# Fitting a nanobody to a helix flanked by charges

A helix face built from alanine and glycine offers a binder little more than a shallow nonpolar floor. When charged side chains surround that floor, the binder has to cover it without stranding those charges away from water or a partner. That was the problem posed by this site on a bacterial MobA-like NTP transferase domain-containing protein.

The target sequence, possibly one domain of the protein, was: MSVTDIDRIRQRSVAAVILAAGAGSRYAGDTHKLFAEVDGRPVISHVVDAARASEVDEVIVVSGAVDLDPFVPDDVTLIHNEQWADGQATSLRAAVGYAESRRHDALVVGLGDSPGVTTEIWNKVAEVDADLASARYDGELRPPVRLSASMWASLPVSGDDGARALMRQRPDLVRPVPVDGDPHDIDTLEDLRRWS

The starting nanobody (VHH) was: QVKLQESGGGLVQPGGSLRLSCASSVPISSFFTMGWYRQAPGKQRELVAGIDRFGITFYADSVKGRFTISRDDAKNTVFLQMNSLTTEDTAVYYCNAVLRRGDDRDEYWGQGTQVTVSS

This is the structural model for those sequences.
């Protein structure tokens, strides 16, 4: 290998992060909400498959309250956040720590309970050259949210707002990304019926 | 001039335990993240566990519940407690640290310590 191979310009690297560590306490079903079935498949499988089919450089699932290993393919990174009970911000920071160790330049952060987020939505948000960007569904900003590495130090240490807290602090930086889709997550049995 | 020195590796029977240490020549409170990686023969180096400066930990799924990463800022040391070891845990274990200053990023690696799990 020549010295010039070492100097080759590094291609920018983007990871998709699926935050899936919560207990799902508002969901009254017999199992965790992520295992509830939509079209015969668990909610988490829909989310993972959509991100997996996108053009990101790595797909990362952050687990906590429940074991997700049976639903995560071998080519998807599964990491565990032991502080999951302290709020979603801890799961996002765990993902940031991992992404930093992998030298990713940006994260696109989505939720494990949003089965309507398509591969196209992941791609559209991932490709935007902005420090902070969010999918916009018919005028409303919702995940997935892109965070460049320069924004990672600004993320909260605790709480349930995660990337949303940063968007509220710096709305001037938020680049909206118009997408078509249904962003609704599944928190209750009523939400699940909506998807059935 | 950041130097990371691993210790605590060795030979252990399946089901046994080891504790790895990574001593830093500079205060570990300055790092954005520190962590442990491992590399088995013929395989790529992979994350085992990490910890950020706020104490938020993250683990590869294969080691959750068996391994615990911790830090002692007064000793400038990060630890990896490894319990319930199996032959699949045999690898060279590397300490890693990342320092960020704004957009600048520096990454440091130790030389590695061998862990061998064998009957």
């Amino acid at each position: 290998m020549s010295v010039t191979d070492i100097d080759r310009i590094r291609q920018r690297s983007v990871a998709a992060v699926i935050l899936a560590a919560g207990a799902g306490s508002r969901y009254a079903g017999d199992t965790h909400k992520l295992f509830a079935e939509v079209d015969g498949r668990p909610v988490i499988s829909h989310v993972v498959d959509a991100a997996r089919a996108s053009e990101v450089d790595e797909v990362i699932v952050v687990s906590g309250a429940v074991d997700l290993d049976p639903f995560v393919p071998d080519d998807v990174t599964l990491i565990h956040n032991e502080q999951w009970a302290d709020g979603q911000a801890t799961s996002l920071r765990a993902a940031v720590g991992y992404a930093e160790s992998r030298r990713h330049d940006a994260l696109v952060v989505g939720l494990g309970d949003s089965p309507g987020v398509t591969t196209e939505i992941w791609n559209k948000v991932a490709e935007v050259d902005a420090d902070l960007a969010s999918a916009r569904y018919d005028g409303e900003l919702r995940p997935p949210v892109r965070l460049s590495a320069s924004m990672w130090a600004s993320l909260p240490v605790s709480g349930d707002d995660g990337a949303r807290a940063l968007m509220r602090q710096r709305p001037d930086l938020v680049r909206p990304v118009p997408v078509d889709g249904d962003p609704h997550d599944i928190d209750t049995l009523e939400d699940l019926r909506r998807w059935s | 001039q950041v130097k990371l020195q691993e210790s605590g590796g060795g030979l252990v029977q399946p089901g046994g335990s080891l504790r790895l240490s990574c001593a830093s020549s500079v205060p570990i409170s300055s790092f954005f993240t520190m962590g442990w990686y491992r590399q088995a023969p013929g395989k790529q180096r992979e994350l085992v566990a990490g910890i950020d400066r706020f104490g938020i930990t993250f683990y590869a799924d294969s080691v959750k519940g068996r391994f615990t990463i911790s830090r002692d800022d007064a000793k400038n040391t990060v630890f990896l407690q490894m319990n319930s070891l199996t032959t699949e845990d045999t690898a060279v274990y590397y300490c890693n640290a990342v320092l960020r200053r704004g957009d600048d990023r520096d990454e440091y690696w130790g030389q590695g310590t061998q862990v061998t799990v064998s009957s």

Every structure, and every gain, loss or lack of change, was estimated by computation rather than measured. Residues are numbered sequentially along each chain, without an antibody numbering scheme. A script made each candidate by mutating the reference, meaning the best nanobody so far.

## CDR2 and the helix face

In the starting model, the nanobody's second binding loop, CDR2, lay against the target helix carrying R93, A94, G97 and Y98. CDR1 touched the same helix, and CDR3 met target E100 and R103 at its end.

The first candidate, D52->M in CDR2, scored below the reference. Aspartate had formed a salt bridge with target R93, whereas methionine rested against target G97, and binder F54 also lost its contact with R93. The new nonpolar contact apparently could not replace the charge pair.

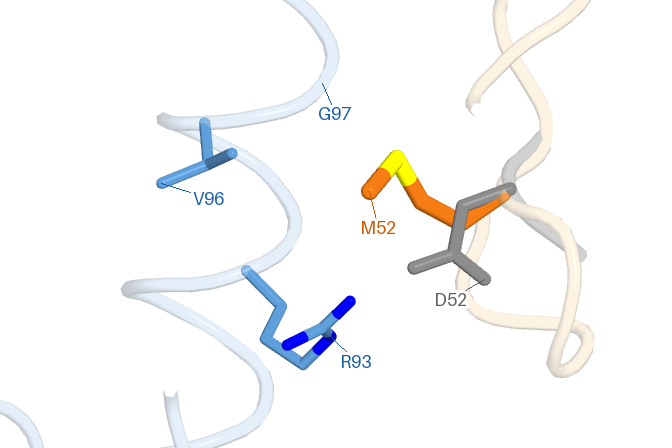
D52->M is shown with the old side chain in gray, the new one in orange, and target R93, V96 and G97 in blue. Dashes in these pictures mark polar contacts in a single prediction; only those that persist from model to model count as bonds in the text.

Pairing I56->Y with Y59->L was predicted to be tolerated, without displacing the reference. Tyrosine 56 still touched target T90 and R93, exchanged target A94 for Q83, and hydrogen bonded to the backbone of target V157. Leucine 59 preserved the contact with target E82 and the main-chain hydrogen bond to target H80, a bond that requires no particular side chain. Some CDR3 contacts shifted too, with no net benefit.

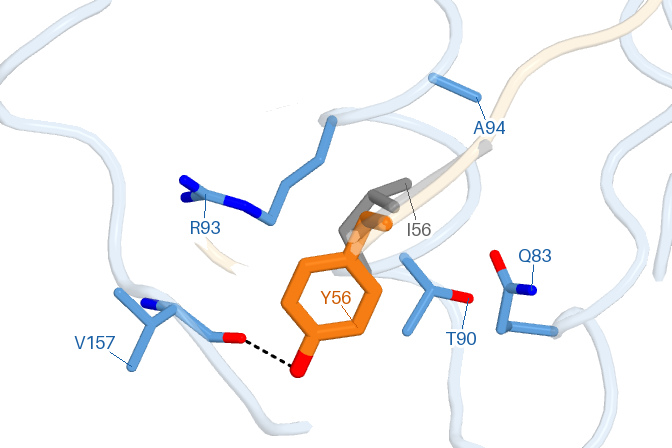
I56->Y is shown among target Q83, T90, R93, A94 and V157.

F32->Y in CDR1, together with F58->Q, was strongly disfavored by the calculation. Binder F32 had lain against target V96 and E100, while F58 had covered target A94, G97 and Y98. The candidate could not be placed reliably, so its contacts were unknown. Removing a flat ring from the shallow floor was a plausible cause, although neither mutation was tested alone.

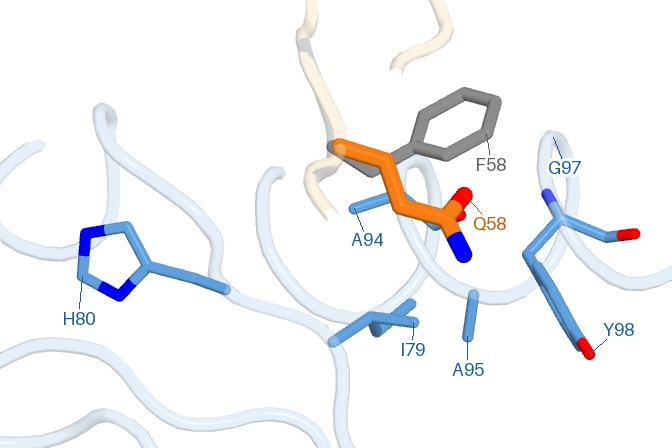
F58->Q is overlaid on the reference pose beside target I79, H80, A94, A95, G97 and Y98.

Combining I56->Y with R100->W in CDR3 was predicted to be severely damaging, and no dependable pose emerged. Binder I56 had touched target T90, R93 and A94, and binder R100 had formed a salt bridge with target E100 that tryptophan could not make. Since tyrosine 56 had been tolerated in another pairing, suspicion fell mainly on position 100.

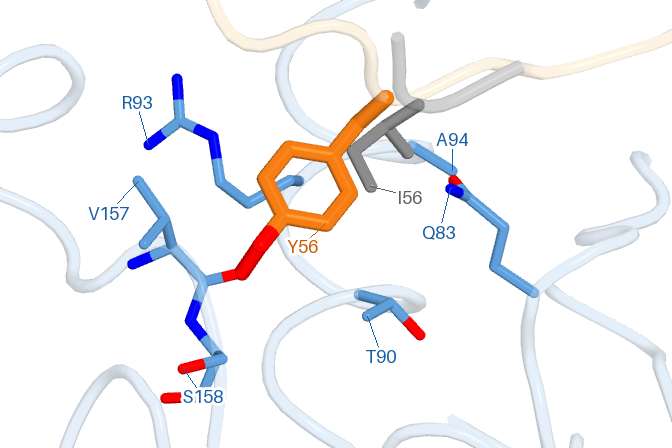
I56->Y appears with target Q83, T90, R93, A94, V157 and S158.

F54->L scored level with the reference and was not kept. Like phenylalanine, leucine leaned on target R93 and V157, which suggested that aromaticity mattered little here. New contacts from binder F32 to target W152 and from binder I56 to target Q83 brought no evident advantage.

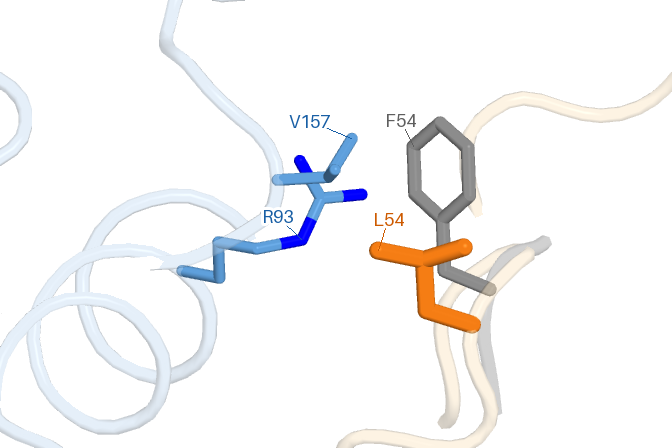
F54->L is shown beside target R93 and V157.

When D52->Q accompanied F54->L, the candidate scored far below the reference. Its placement was too uncertain for contacts to be read. Because leucine 54 alone had been neutral, the result implicated glutamine 52, by itself or in combination. Its uncharged amide could not reproduce the salt bridge to target R93.

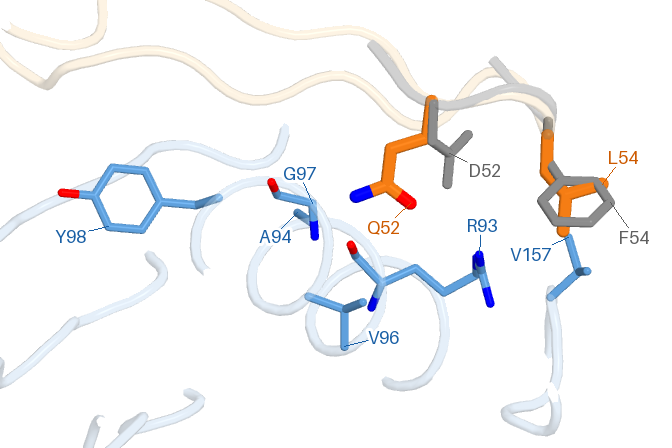
D52->Q and F54->L are overlaid on the reference pose with target R93, A94, V96, G97, Y98 and V157.

D52->S was predicted to impair binding. Serine gave up the salt bridge to target R93 and found no lasting contact in its place. With both a small polar residue and a long nonpolar one disfavored, negative charge seemed to be the important property.

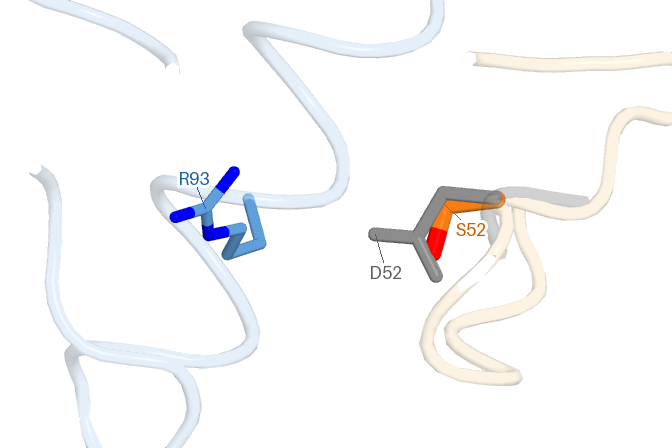
D52->S is shown next to target R93.

## The charged borders of the helix

The calculation for F32->Y with E107->L placed that candidate below the reference. Tyrosine 32 retained the contacts with target V96 and E100. Leucine 107 still touched target R103 but lacked glutamate's salt bridge, and new hydrogen bonds from CDR3 to the target backbone did not compensate. The missing charge was a likely explanation, though a cost from the tyrosine hydroxyl could not be excluded.

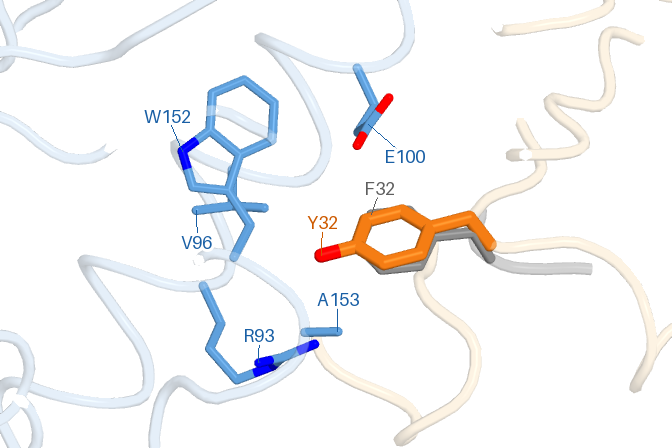
F32->Y appears among target R93, V96, E100, W152 and A153.

Y59->R was predicted to be neutral, leaving the starting design as the reference. Arginine gained a salt bridge with target E82, but the main-chain hydrogen bond to target H80 disappeared. These effects may have cancelled.

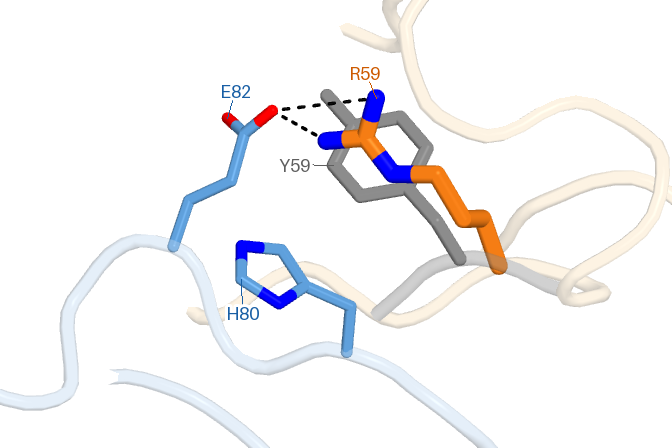
Y59->R is shown with target H80 and E82.

R105->Q in CDR3 was favored by the calculation and became the reference. Arginine had formed a salt bridge and a hydrogen bond with target E100, but had also sat near the positive charge of target R103. Glutamine simply rested against R103, as binder E107 now did too. Relief of repulsion may have outweighed the lost bonds in this particular loop sequence.

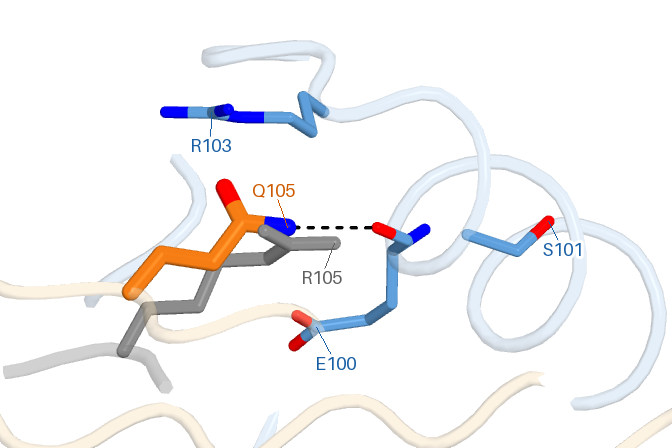
R105->Q is shown near target E100, S101 and R103.

## The floor beneath the binding loops

The candidate carrying T57->Y and F58->Y scored far below the new reference, and its pose was unreliable. Previously, the backbone of binder T57 had hydrogen bonded to target Q83, and binder F58 had covered target A94, G97 and Y98. Extra bulk at 57 or a buried hydroxyl at 58 could have disrupted this close fit.

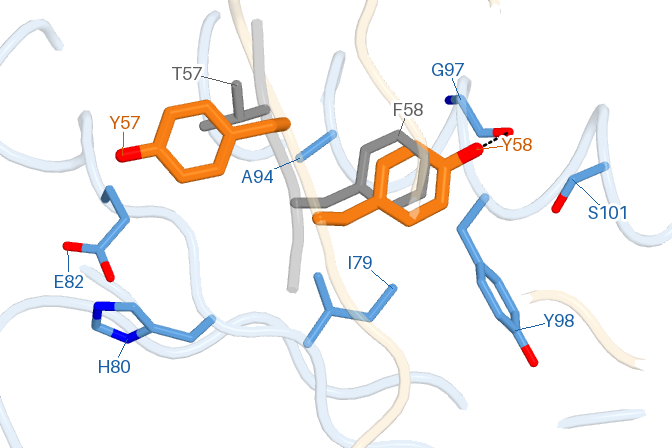
T57->Y and F58->Y appear with target I79, H80, E82, A94, G97, Y98 and S101.

T33->V with F54->Y was predicted to be damaging. Valine 33 touched target G97 just as threonine had, and tyrosine 54 retained target R93 and V157 as neighbors. The contacts did not explain the decline.

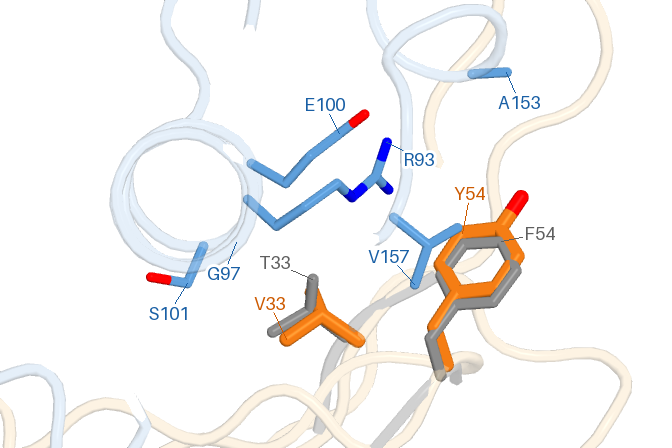
T33->V and F54->Y are shown among target R93, G97, E100, S101, A153 and V157.

F58->Y together with V98->Q was predicted to impair binding greatly, and gave no trustworthy model of the complex. Both mutations added polar groups where nonpolar side chains had met the helix, binder F58 around target G97 and binder V98 against target E100. Every candidate that altered F58 had fared very poorly, though always with a second mutation present.

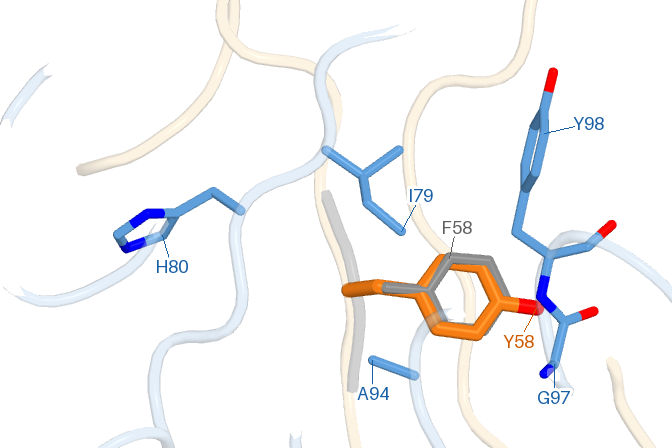
F58->Y is overlaid on the reference pose near target I79, H80, A94, G97 and Y98.

## CDR3 at the end of the helix

Q105->R combined with E107->D was predicted to be advantageous, and both were carried forward. Where glutamine had only touched target R103, the restored arginine formed salt bridges with target E100 and D105 and hydrogen bonds to the backbone of target R103 and H104, despite the nearby like charge. Aspartate 107 made a salt bridge with target R103, which glutamate had merely touched in the reference. Binder N96 also gained a hydrogen bond to target S101.

This candidate differed from the starting design only by E107->D, which isolated that mutation's benefit over the start. The shorter acid may have held target R103 in a way that better accommodated binder R105.

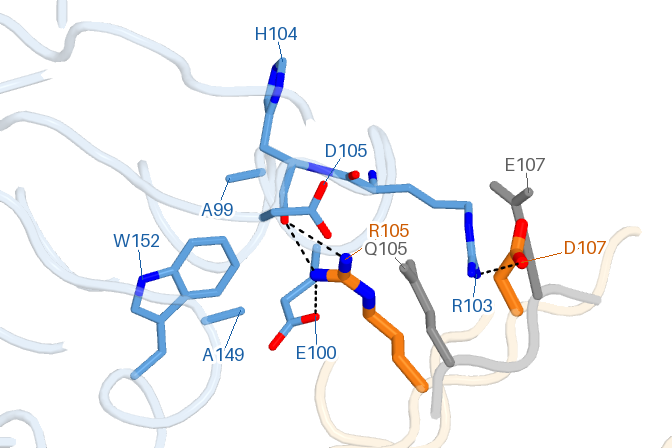
Q105->R and E107->D appear beside target A99, E100, R103, H104, D105, A149 and W152.

R100->F was disfavored by the calculation. Phenylalanine lay against target E100 and A153, but lost arginine's salt bridge to E100 and its hydrogen bond to the backbone of target A149. As the earlier tryptophan candidate had suggested, an aromatic ring seemed a poor substitute for these polar bonds.

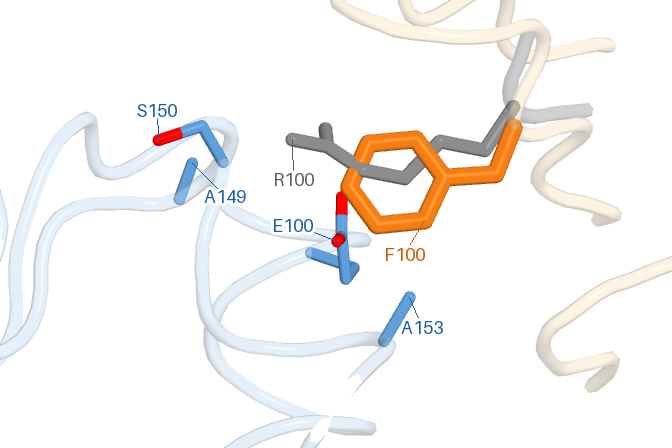
R100->F is shown with target E100, A149, S150 and A153.

## The edges of CDR2

Y59->L alone scored about the same as the reference and was not adopted. The main-chain bond to target H80 and the contact with target E82 both survived. Binder T57 gained a hydrogen bond to E82, while binder T33 and N96 lost their contacts with target G97 and S101, respectively.

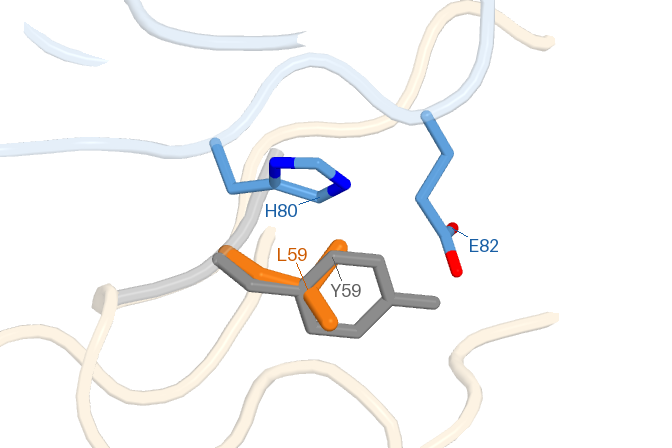
Y59->L is shown beside target H80 and E82.

F54->G, paired with G102->S in CDR3, was predicted to improve binding and became the reference. Phenylalanine had leaned on target R93 and V157, whereas glycine only grazed R93. Binder position 102 made no persistent target contact before or after. Nearby, binder I56 reached target Q83, and binder T57 gained hydrogen bonds with target E82, including one between their backbones. Glycine may have let CDR2 settle closer, or serine may have influenced the shape of CDR3, and the two effects were not separated.

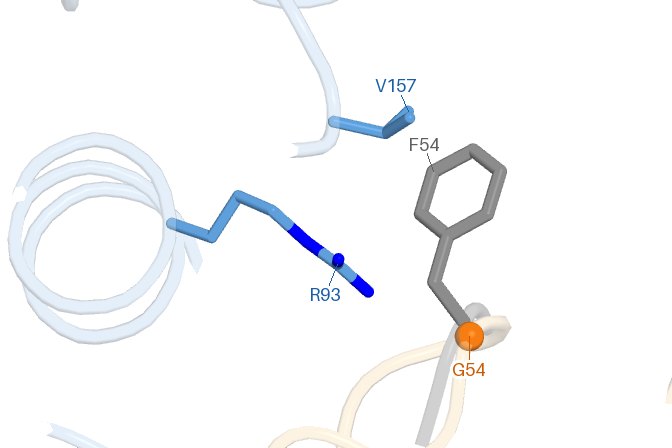
F54->G is shown near target R93 and V157.

## The interface as a whole

That last candidate was the best overall. It carried F54->G, G102->S and E107->D, scored far above the starting design, and had a confidently predicted interface.

Its sequence was: QVKLQESGGGLVQPGGSLRLSCASSVPISSFFTMGWYRQAPGKQRELVAGIDRGGITFYADSVKGRFTISRDDAKNTVFLQMNSLTTEDTAVYYCNAVLRRSDDRDDYWGQGTQVTVSS

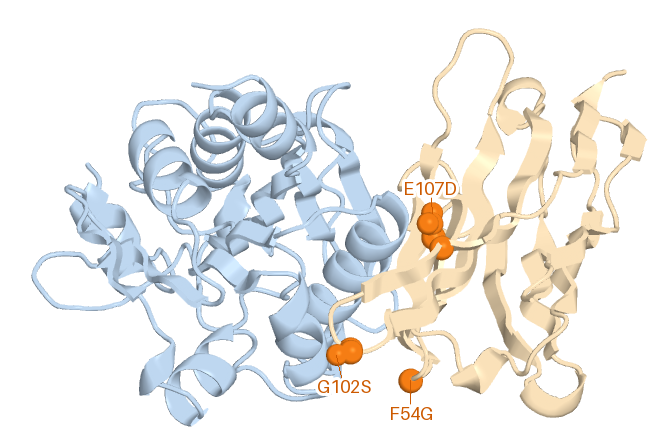
The final complex is shown with the target in pale blue, the binder in pale orange, and side chains that differ from the start as orange spheres.

On the helix face, the predictions favored aspartate at binder position 52 opposite target R93, and phenylalanine at 58 over target A94, G97 and Y98, with binder F32, I56 and V98 supplying further nonpolar contact. Binder positions 57, 59 and 61 held the neighboring target segment through backbone hydrogen bonds. Position 59 accepted leucine or arginine, and position 54 needed no ring, with glycine favored there alongside serine 102.

At the helix end, the calculations preferred matched charges: binder R100 against target E100, binder R105 reaching target E100 and D105, and binder D107 against target R103. They disfavored uncharged replacements at binder position 52 and aromatic ones at 100. On the less direct evidence of paired mutations, they also argued against removing the acid at 107 or adding polar groups at 58.